Scientist: The target is ClpS, the bacterial adapter that delivers certain proteins to the Clp protease for destruction; the chain used here may be only one domain of it. The binder is a nanobody, and numbering runs sequentially along each chain.
Target sequence: MSIKDLTIEKTKTRLKEPKKYKVVMYNDDFTPMDFVVYILVNIFRKKHDDATNIMMKVHKEGSAVVGTYSYDIAVTKVEKANFLAKEEGFPFKIKVQEA
Starting nanobody: QVQLQESGGGLVQAGGSLRLSCAASGRTFSKYVMGWFRQAPGKEREFVAAISRRGILTKYVDSVKGRFTISRDNSKNTVYLEMNSLKPEDTAVYYCGAATPLDWNKPLPEYYDYWGQGTQVTVSS

Structure prediction before any mutation:
């Protein structure tokens, strides 16, 4: 997207556009892969195949984007995931970042 | 830091059911992954099932999937193994064990820190 395209887009979108935030999951040596899939399916509502693909990417590349959400939704999902990891005793890491 | 005692074993006909219990004493039961292992005569102790601290994760050896269910009640310091559709090859001494959550991916006896004395399950044909 060129700077001109951004200027035109900005002019056309004087209406409010909600900011989006990405959720990034990080690899570690101890958090079980089945816990990662559980989080992706049950908190982030991924289909099992998509959850498995994201989990494999985290394992192979060190991190992966789980999804993109409004701020309130991203924070709520990340807080729930971190709480479950703490309750289970896993050193799981997942964070909200600006998209 | 935890002492474990299994119960509920016995003699049952093939196709029957048994429920094993593993009672824990000590203050830290809820900190452990709990597992069931079994040892048949002439064989090594093998993994049967495990359950995470809060029960979010369970896993089973393939030969018992759909027939056995592991569960836990942290308020009673107890883990259970519900065994249905029992087969003669399920005959073994069943042991419960406790491990740290960091060893969840290691379903081998050497990664479990605490063990019960075992309970005999015998399935006749």
């Amino acid at each position: 997207m060129s700077i001109k395209d951004l200027t035109i887009e900005k002019t056309k979108t004087r209406l409010k556009e909600p900011k989006k935030y990405k959720v990034v999951m990080y690899n570690d040596d101890f958090t079980p892969m089945d816990f990662v899939v559980y989080i992706l399916v049950n908190i982030f509502r991924k289909k099992h195949d998509d959850a498995t693909n994201i989990m494999m990417k985290v394992h192979k590349e060190g991190s992966a984007v789980v999804g993109t959400y409004s701020y309130d939704i991203a924070v709520t999902k990340v807080e729930k995931a971190n709480f479950l990891a703490k309750e289970e005793g896993f050193p799981f890491k997942i964070k909200v970042q600006e998209a | 830091q935890v002492q474990l005692q299994e119960s509920g074993g016995g003699l049952v006909q093939a196709g029957g059911s048994l429920r094993l219990s593993c009672a824990a004493s000590g203050r830290t039961f809820s900190k452990y992954v709990m597992g069931w292992f079994r040892q048949a005569p002439g064989k090594e102790r093998e993994f049967v099932a495990a359950i995470s601290r809060r029960g979010i994760l369970t896993k089973y050896v393939d030969s018992v999937k759909g027939r056995f269910t592991i569960s836990r009640d942290n308020s009673k310091n107890t883990v259970y193994l519900e065994m249905n559709s029992l087969k003669p090859e399920d005959t073994a001494v069943y042991y419960c064990g406790a491990a740290t959550p960091l060893d969840w991916n290691k379903p081998l006896p050497e990664y479990y820190d605490y063990w019960g004395q075992g309970t005999q399950v015998t399935v006749s044909s």
What does the site look like?

Colleague: It mixes greasy and acidic surface. Helices supply target residues Asp34, Phe35, Tyr38, Leu84, Lys86, Glu87 and Glu88, and loops add Phe30, Pro32, Gly89, Phe90 and Pro91. The nanobody meets them with CDR2 (Ser52 to Leu57) and CDR3 (mainly Pro101 to Asn105). Nothing here is measured: structures come from a prediction model, and each effect comes from comparing how that model scores the interfaces.

Scientist: The starting design is the first template. Round one combines R54K, I56V and N105F. Binder Arg54 forms a salt bridge with target Glu87 and a backbone hydrogen bond to Glu88, Ile56 packs against Tyr38, Leu84 and Glu88, and Asn105 rests on Pro32. Is affinity predicted to improve?

Colleague: No, predicted affinity drops sharply, and the template stays. The model finds no reliable placement for the new side chains, so there are no new contacts to read. Bulky, greasy Phe105 may be a poor swap for a polar residue, but the three substitutions can't be separated.

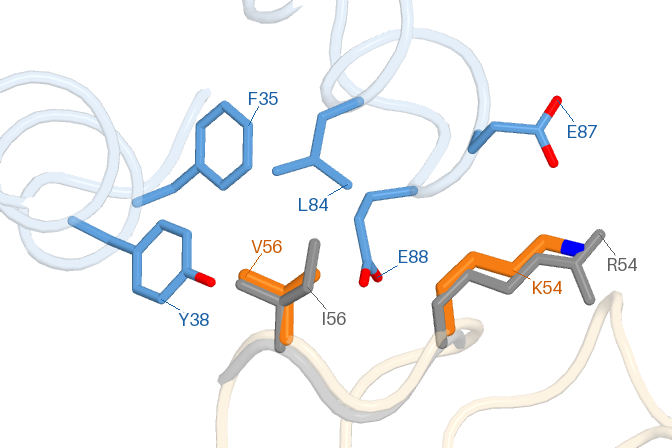
Binder substitutions R54K and I56V near target Phe35, Tyr38, Leu84, Glu87 and Glu88, with old side chains gray, new ones orange and target residues blue. Throughout, dashed lines are the polar contacts of just the one model drawn; the description keeps to bonds found in a majority of the models.

Scientist: Next is R54T alone, replacing the arginine that pairs with target Glu87. Would the complex be more or less stable?

Colleague: More stable, by prediction, so Thr54 joins the template. It still packs on target Glu87 and Glu88 and keeps the backbone hydrogen bond to Glu88, while its side chain adds another to Glu88. The salt bridge goes, as do a few contacts from Ile56, Leu57 and Pro101. Perhaps a short polar side chain simply suits this spot better than a long charged one.

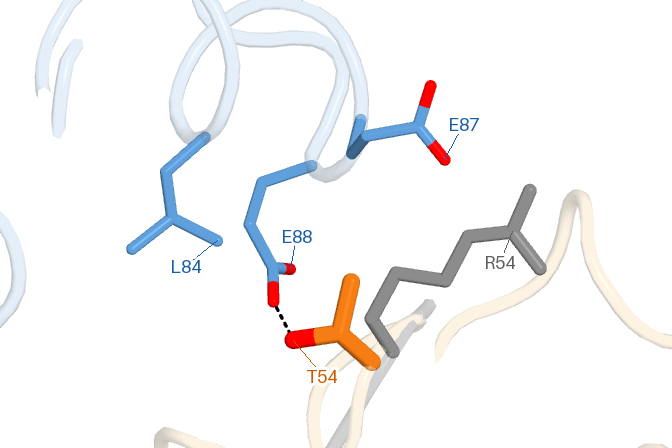
Binder substitution R54T near target Leu84, Glu87 and Glu88.

Scientist: What verdict for R53Y with T54Y? Arg53's side chain now hydrogen-bonds to the backbone of target Glu87, and its own backbone bonds to Glu88, which it also packs against. Thr54 has the contacts you just described.

Colleague: Unfavourable; predicted binding falls a long way, and the template is unchanged. Neither tyrosine gets a trustworthy position. One likely factor is the loss of arginine's positive charge beside two glutamates, though two bulky rings arrive together and share the blame.

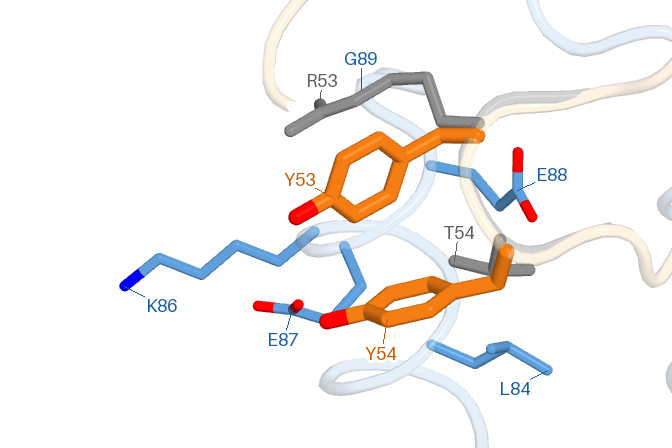
Binder substitutions R53Y and T54Y laid onto the earlier design's pose, near target Leu84, Lys86, Glu87, Glu88 and Gly89.

Scientist: Now N105S plus L108P. Asn105 packs on target Pro32, while Leu108 has no lasting contact. Does predicted affinity improve?

Colleague: No, it is predicted to drop, and the template holds. Ser105 loses the Pro32 contact, Pro108 gains nothing, and Leu102 comes away from target Phe30. Arg53's side chain switches its bond from the backbone of Glu87 to that of Glu88. Serine is smaller and reaches less, but proline could equally have disturbed the loop.

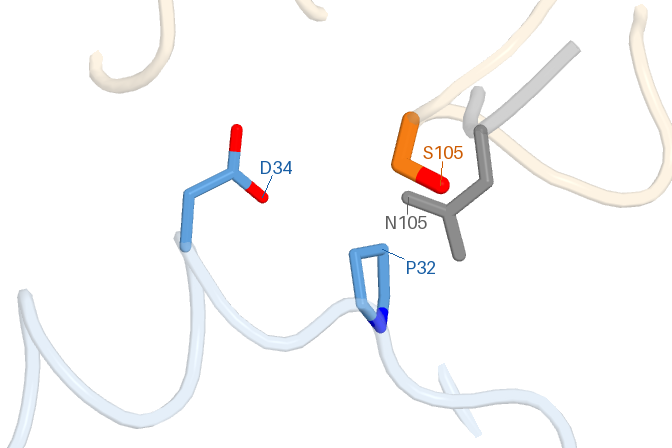
Binder substitution N105S near target Pro32 and Asp34.

Scientist: With P101A and N105I together, is the complex more or less stable? Pro101 packs on target Phe90, and Asn105 on Pro32.

Colleague: Less stable, according to the model; the template remains. Neither new residue holds a steady contact, and Arg53, Leu102 and Trp104 each lose one. Alanine offers less surface than proline, which may contribute, but the pair can't be untangled.

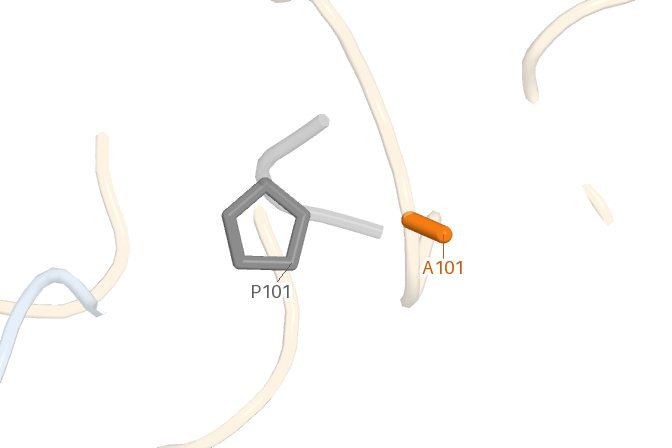
Binder substitution P101A, with the old binder laid onto the new pose and no target residue close enough to be drawn.

Scientist: N105L tests that position by itself, again giving up Asn105's packing on target Pro32. Your verdict?

Colleague: Unfavourable, with a large predicted loss, so the template stays. Leu105 finds no steady partner. Arg53 loses its bond to the Glu87 backbone, Leu102 its packing on Phe30, and Trp104 its hydrogen bond to Asp34. The likely reason is that a greasy side chain suits this spot less than a polar one.

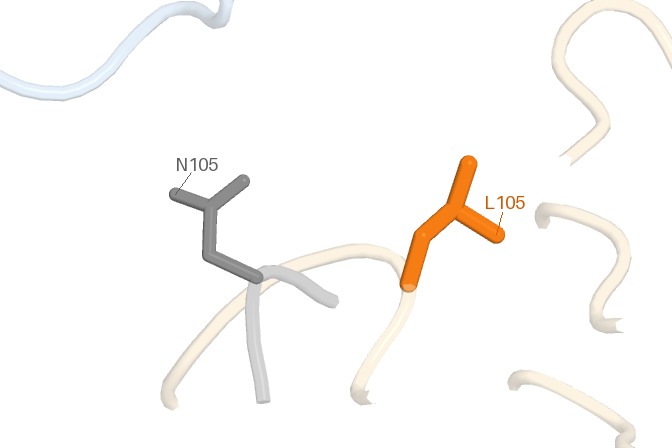
Binder substitution N105L, with the old binder laid onto the new pose and no target residue close enough to be drawn.

Scientist: L57Y next. Leu57 packs among target Asp34, Phe35, Tyr38 and Phe90. Does an aromatic ring there raise predicted affinity?

Colleague: No, it is expected to drop steeply. The template keeps Leu57. Tyr57 has no dependable placement; it is probably too large for a place that leucine fills.

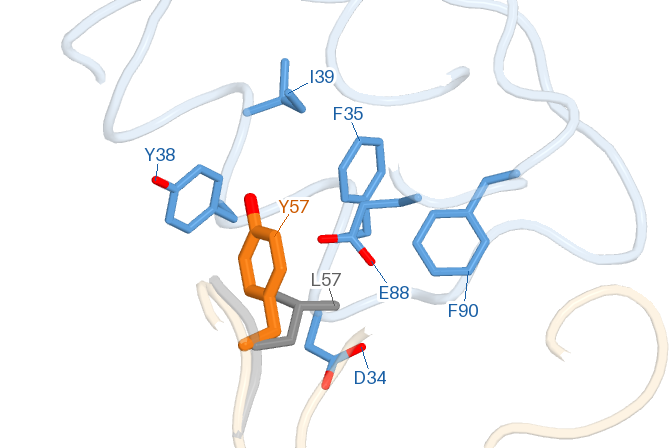
Binder substitution L57Y laid onto the earlier design's pose, near target Asp34, Phe35, Tyr38, Ile39, Glu88 and Phe90.

Scientist: Try D103N with N105S. Asp103 has no steady contact, and Asn105 packs on target Pro32. More stable or less?

Colleague: More stable, the model predicts, and both substitutions enter the template beside Thr54. Yet Asn103 still touches nothing steadily, and Ser105 only grazes Pro32. Losing a negative charge near an acidic surface may help, but D103N is never tried alone. Serine did poorly alongside L108P, so its partner evidently matters.

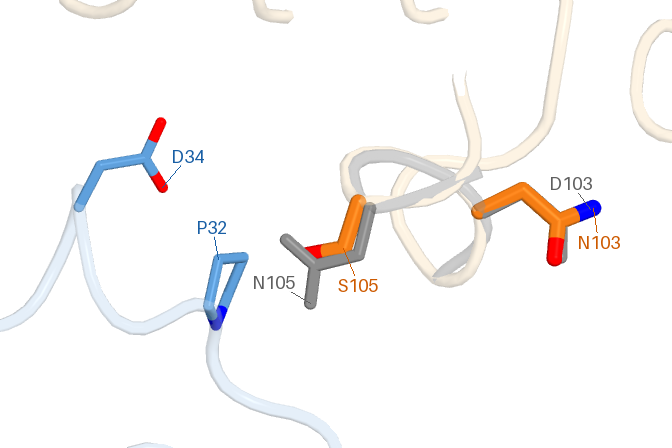
Binder substitutions D103N and N105S near target Pro32 and Asp34.

Scientist: R53K keeps the positive charge. Arg53 still bonds through its side chain to the Glu87 backbone and through its own backbone to target Glu88, packing there too. What verdict?

Colleague: Unfavourable; binding is predicted to go down, and Arg53 stays in the template. Lys53 reproduces every one of those contacts, and Pro101 even gains packing on target Gly89. The contacts don't explain the loss.

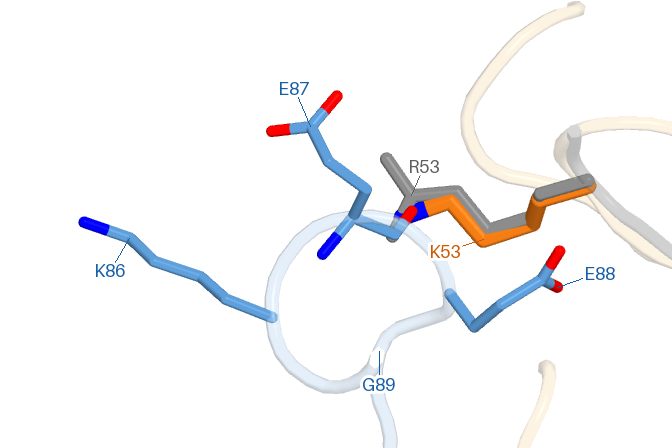
Binder substitution R53K near target Lys86, Glu87, Glu88 and Gly89.

Scientist: I56F and K59N come together. Ile56 packs on target Phe35, Tyr38 and Glu88, while Lys59 just brushes Asp34. Any gain in predicted affinity?

Colleague: No, a large drop is predicted, with no change to the template. Neither new residue is placed with confidence. Phenylalanine may be too big for isoleucine's place, and K59N also removes a positive charge near Asp34; the round doesn't say which matters more.

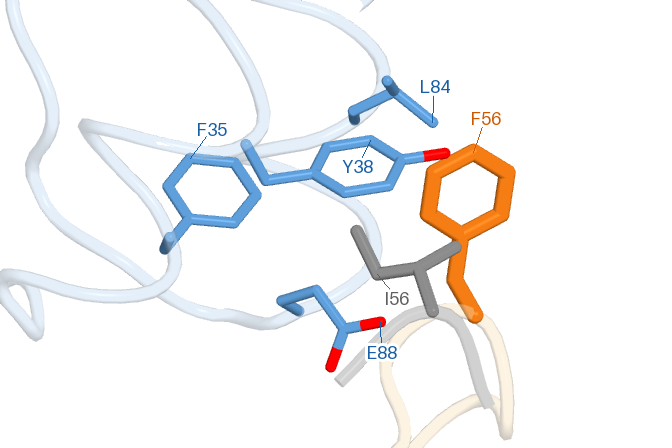
Binder substitution I56F near target Phe35, Tyr38, Leu84 and Glu88.

Scientist: Now G55H with W104F. Gly55 lightly touches target Glu88; Trp104 packs on Pro32 and Asp34 and hydrogen-bonds to Asp34. Would the complex be more or less stable?

Colleague: Less stable, by prediction, and the template stands. Phe104 keeps Pro32 but loses both contacts with Asp34, plausibly because its ring can't hydrogen-bond as tryptophan's does. His55 touches Glu88 no better than glycine, and Thr54 loses its backbone bond there, so G55H may share the blame.

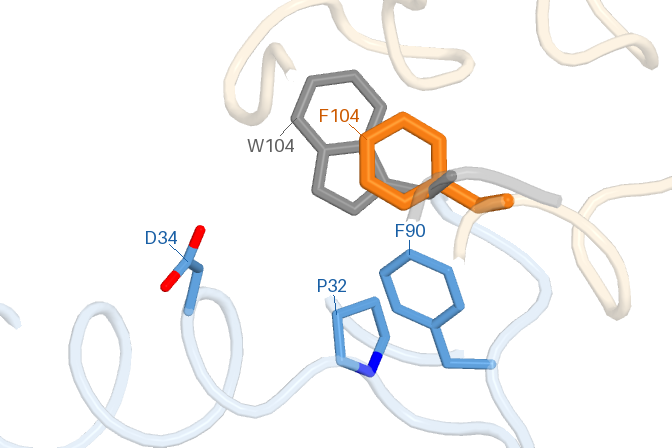
Binder substitution W104F near target Pro32, Asp34 and Phe90.

Scientist: P101N, alone. Pro101 makes only light contact with target Glu88, Gly89 and Phe90. How do you judge it?

Colleague: Unfavourable; predicted binding goes down, and the template keeps Pro101. Asn101 has no steady contact. Leu57 also loses Tyr38, Trp104 loses its packing on Asp34, and Arg53's side chain moves its bond from the Glu87 backbone to that of Glu88. A polar side chain is probably a weaker match for the greasy part of this surface.

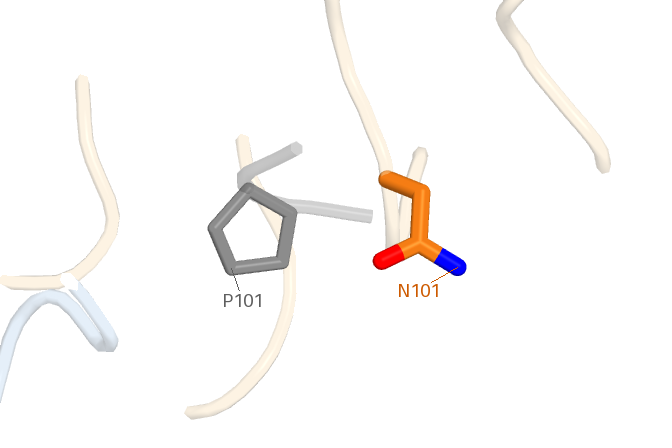
Binder substitution P101N, with the old binder laid onto the new pose and no target residue close enough to be drawn.

Scientist: T100N, K106R and Y111K all sit in CDR3, and none of the old residues touches the target steadily. Is affinity predicted to rise?

Colleague: Yes, it is predicted to improve, and all three join the template. None of the new residues makes a steady contact either, so the contacts don't explain the gain, nor can it be assigned to any one of them.

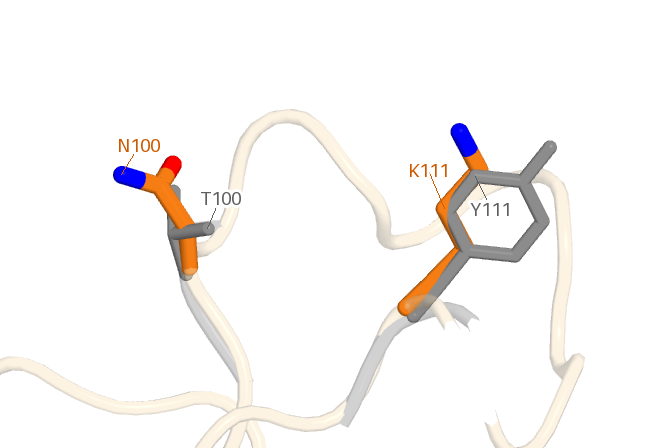
Binder substitutions T100N and Y111K, with no target residue close enough to be drawn.

Scientist: Next, T54I, K59R and L102V. Thr54 packs on target Glu87 and Glu88, with backbone and side-chain hydrogen bonds to Glu88. Lys59 brushes Asp34, and Leu102 grazes Phe30, Gly89 and Pro91. More stable or less?

Colleague: Less stable, in the model's estimate; the template doesn't move. Arg59 gains a salt bridge with Asp34, and Ile56 a backbone bond to Glu88. Against that, Ile54 keeps its packing and backbone bond but can't replace threonine's side-chain bond, a likely cost. Val102 loses its light touches, and Trp104 its packing on Asp34.

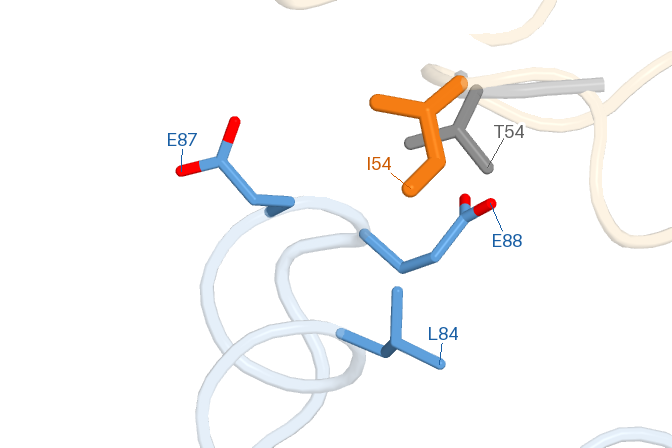
Binder substitution T54I near target Leu84, Glu87 and Glu88.

Scientist: R53Y returns, this time with K59M. At stake are Arg53's bonds to target Glu87 and Glu88, and Lys59's light touch on Asp34. What verdict?

Colleague: Unfavourable, with a large predicted fall, so the template stays. The whole pose shifts: Tyr53 packs on target Val37 instead, Met59 has no steady contact, and Ile56, Leu57 and Trp104 each lose one. Both substitutions remove positive charge facing an acidic surface, a plausible cause.

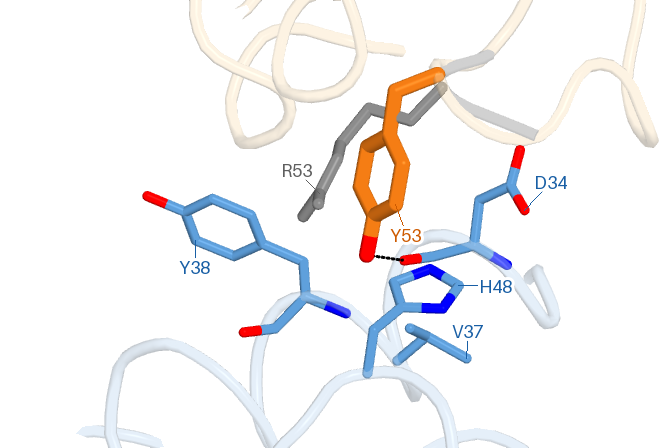
Binder substitution R53Y, with the old binder laid onto the new pose, near target Asp34, Val37, Tyr38 and His48.

Scientist: S52L, T54E and P101Y together? Ser52 hydrogen-bonds to target Glu88, Thr54 holds Glu87 and Glu88, and Pro101 brushes Glu88 and Phe90. Would predicted affinity improve?

Colleague: No, it is predicted to drop heavily, leaving the template alone. None of the three is confidently placed. Glu54 would put a negative charge beside two target glutamates, a probable source of repulsion, though the other two may also hurt.

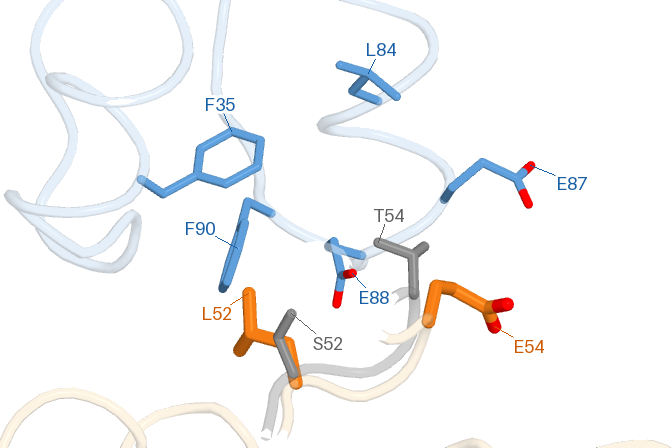
Binder substitutions S52L and T54E near target Phe35, Leu84, Glu87, Glu88 and Phe90.

Scientist: T54I, G55S and I56G. Thr54 bonds to target Glu88 and packs there and on Glu87, Gly55 skims Glu88, and Ile56 packs on Phe35, Tyr38, Leu84 and Glu88. More or less stable?

Colleague: Much less stable, by prediction, and the template is kept. The model can't settle the altered loop. Glycine has no side chain to cover what isoleucine covers, a likely part of the loss, but three changes are mixed here.

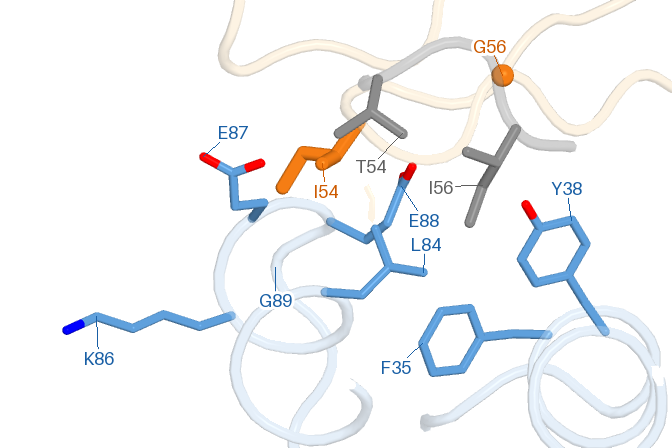
Binder substitutions T54I and I56G laid onto the earlier design's pose, near target Phe35, Tyr38, Leu84, Lys86, Glu87, Glu88 and Gly89.

Scientist: And L57W, alone, where Leu57 packs on target Asp34, Phe35, Tyr38 and Phe90?

Colleague: Unfavourable; a large predicted loss, and the template keeps leucine. Trp57 has no reliable position. As with tyrosine, excess size is the likely problem.

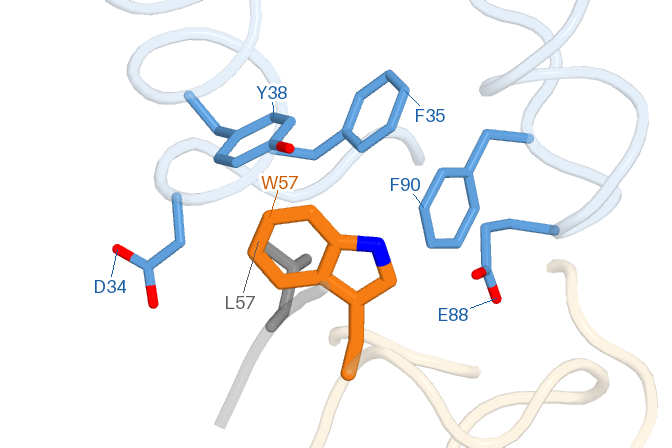
Binder substitution L57W near target Asp34, Phe35, Tyr38, Glu88 and Phe90.

Scientist: Which design comes out best overall?

Colleague: The template as it now stands, with R54T, T100N, D103N, N105S, K106R and Y111K. It is predicted to be far better than the start, with a confidently modelled interface, though whether it really binds is unknown.
Best design: QVQLQESGGGLVQAGGSLRLSCAASGRTFSKYVMGWFRQAPGKEREFVAAISRTGILTKYVDSVKGRFTISRDNSKNTVYLEMNSLKPEDTAVYYCGAANPLNWSRPLPEKYDYWGQGTQVTVSS

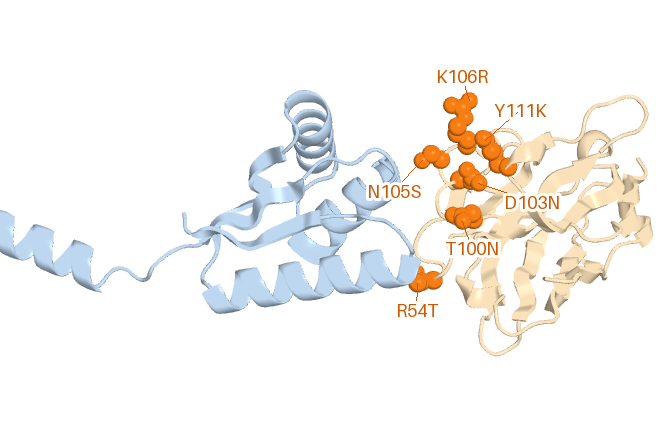
The whole complex, with the target pale blue, the binder pale orange, and side chains that differ from the start as orange spheres.

Scientist: So what does this target want from a binder?

Colleague: The predictions favor a CDR2 that serves both halves of the site. For the acidic half, keep Ser52 and Arg53 and put a short polar threonine at 54. Even lysine at 53 is predicted to cost something, and glutamate at 54 looks risky, though it was tried only in company. For the greasy half, leucine at 57 is the clearest lesson, since tyrosine and tryptophan each fail alone. Isoleucine at 56 also looks right, but its replacements always came with other changes.

In CDR3, the predictions favor Trp104, which packs on Pro32 and bonds to Asp34, although phenylalanine was tried only beside G55H. Proline suits 101, where asparagine alone does worse. At 105, avoid leucine and probably other greasy residues; serine works in the best design but not beside L108P. The gains that came with changes at 100, 103, 106 and 111 are real in the model but unexplained by contacts, so treat them as leads rather than rules.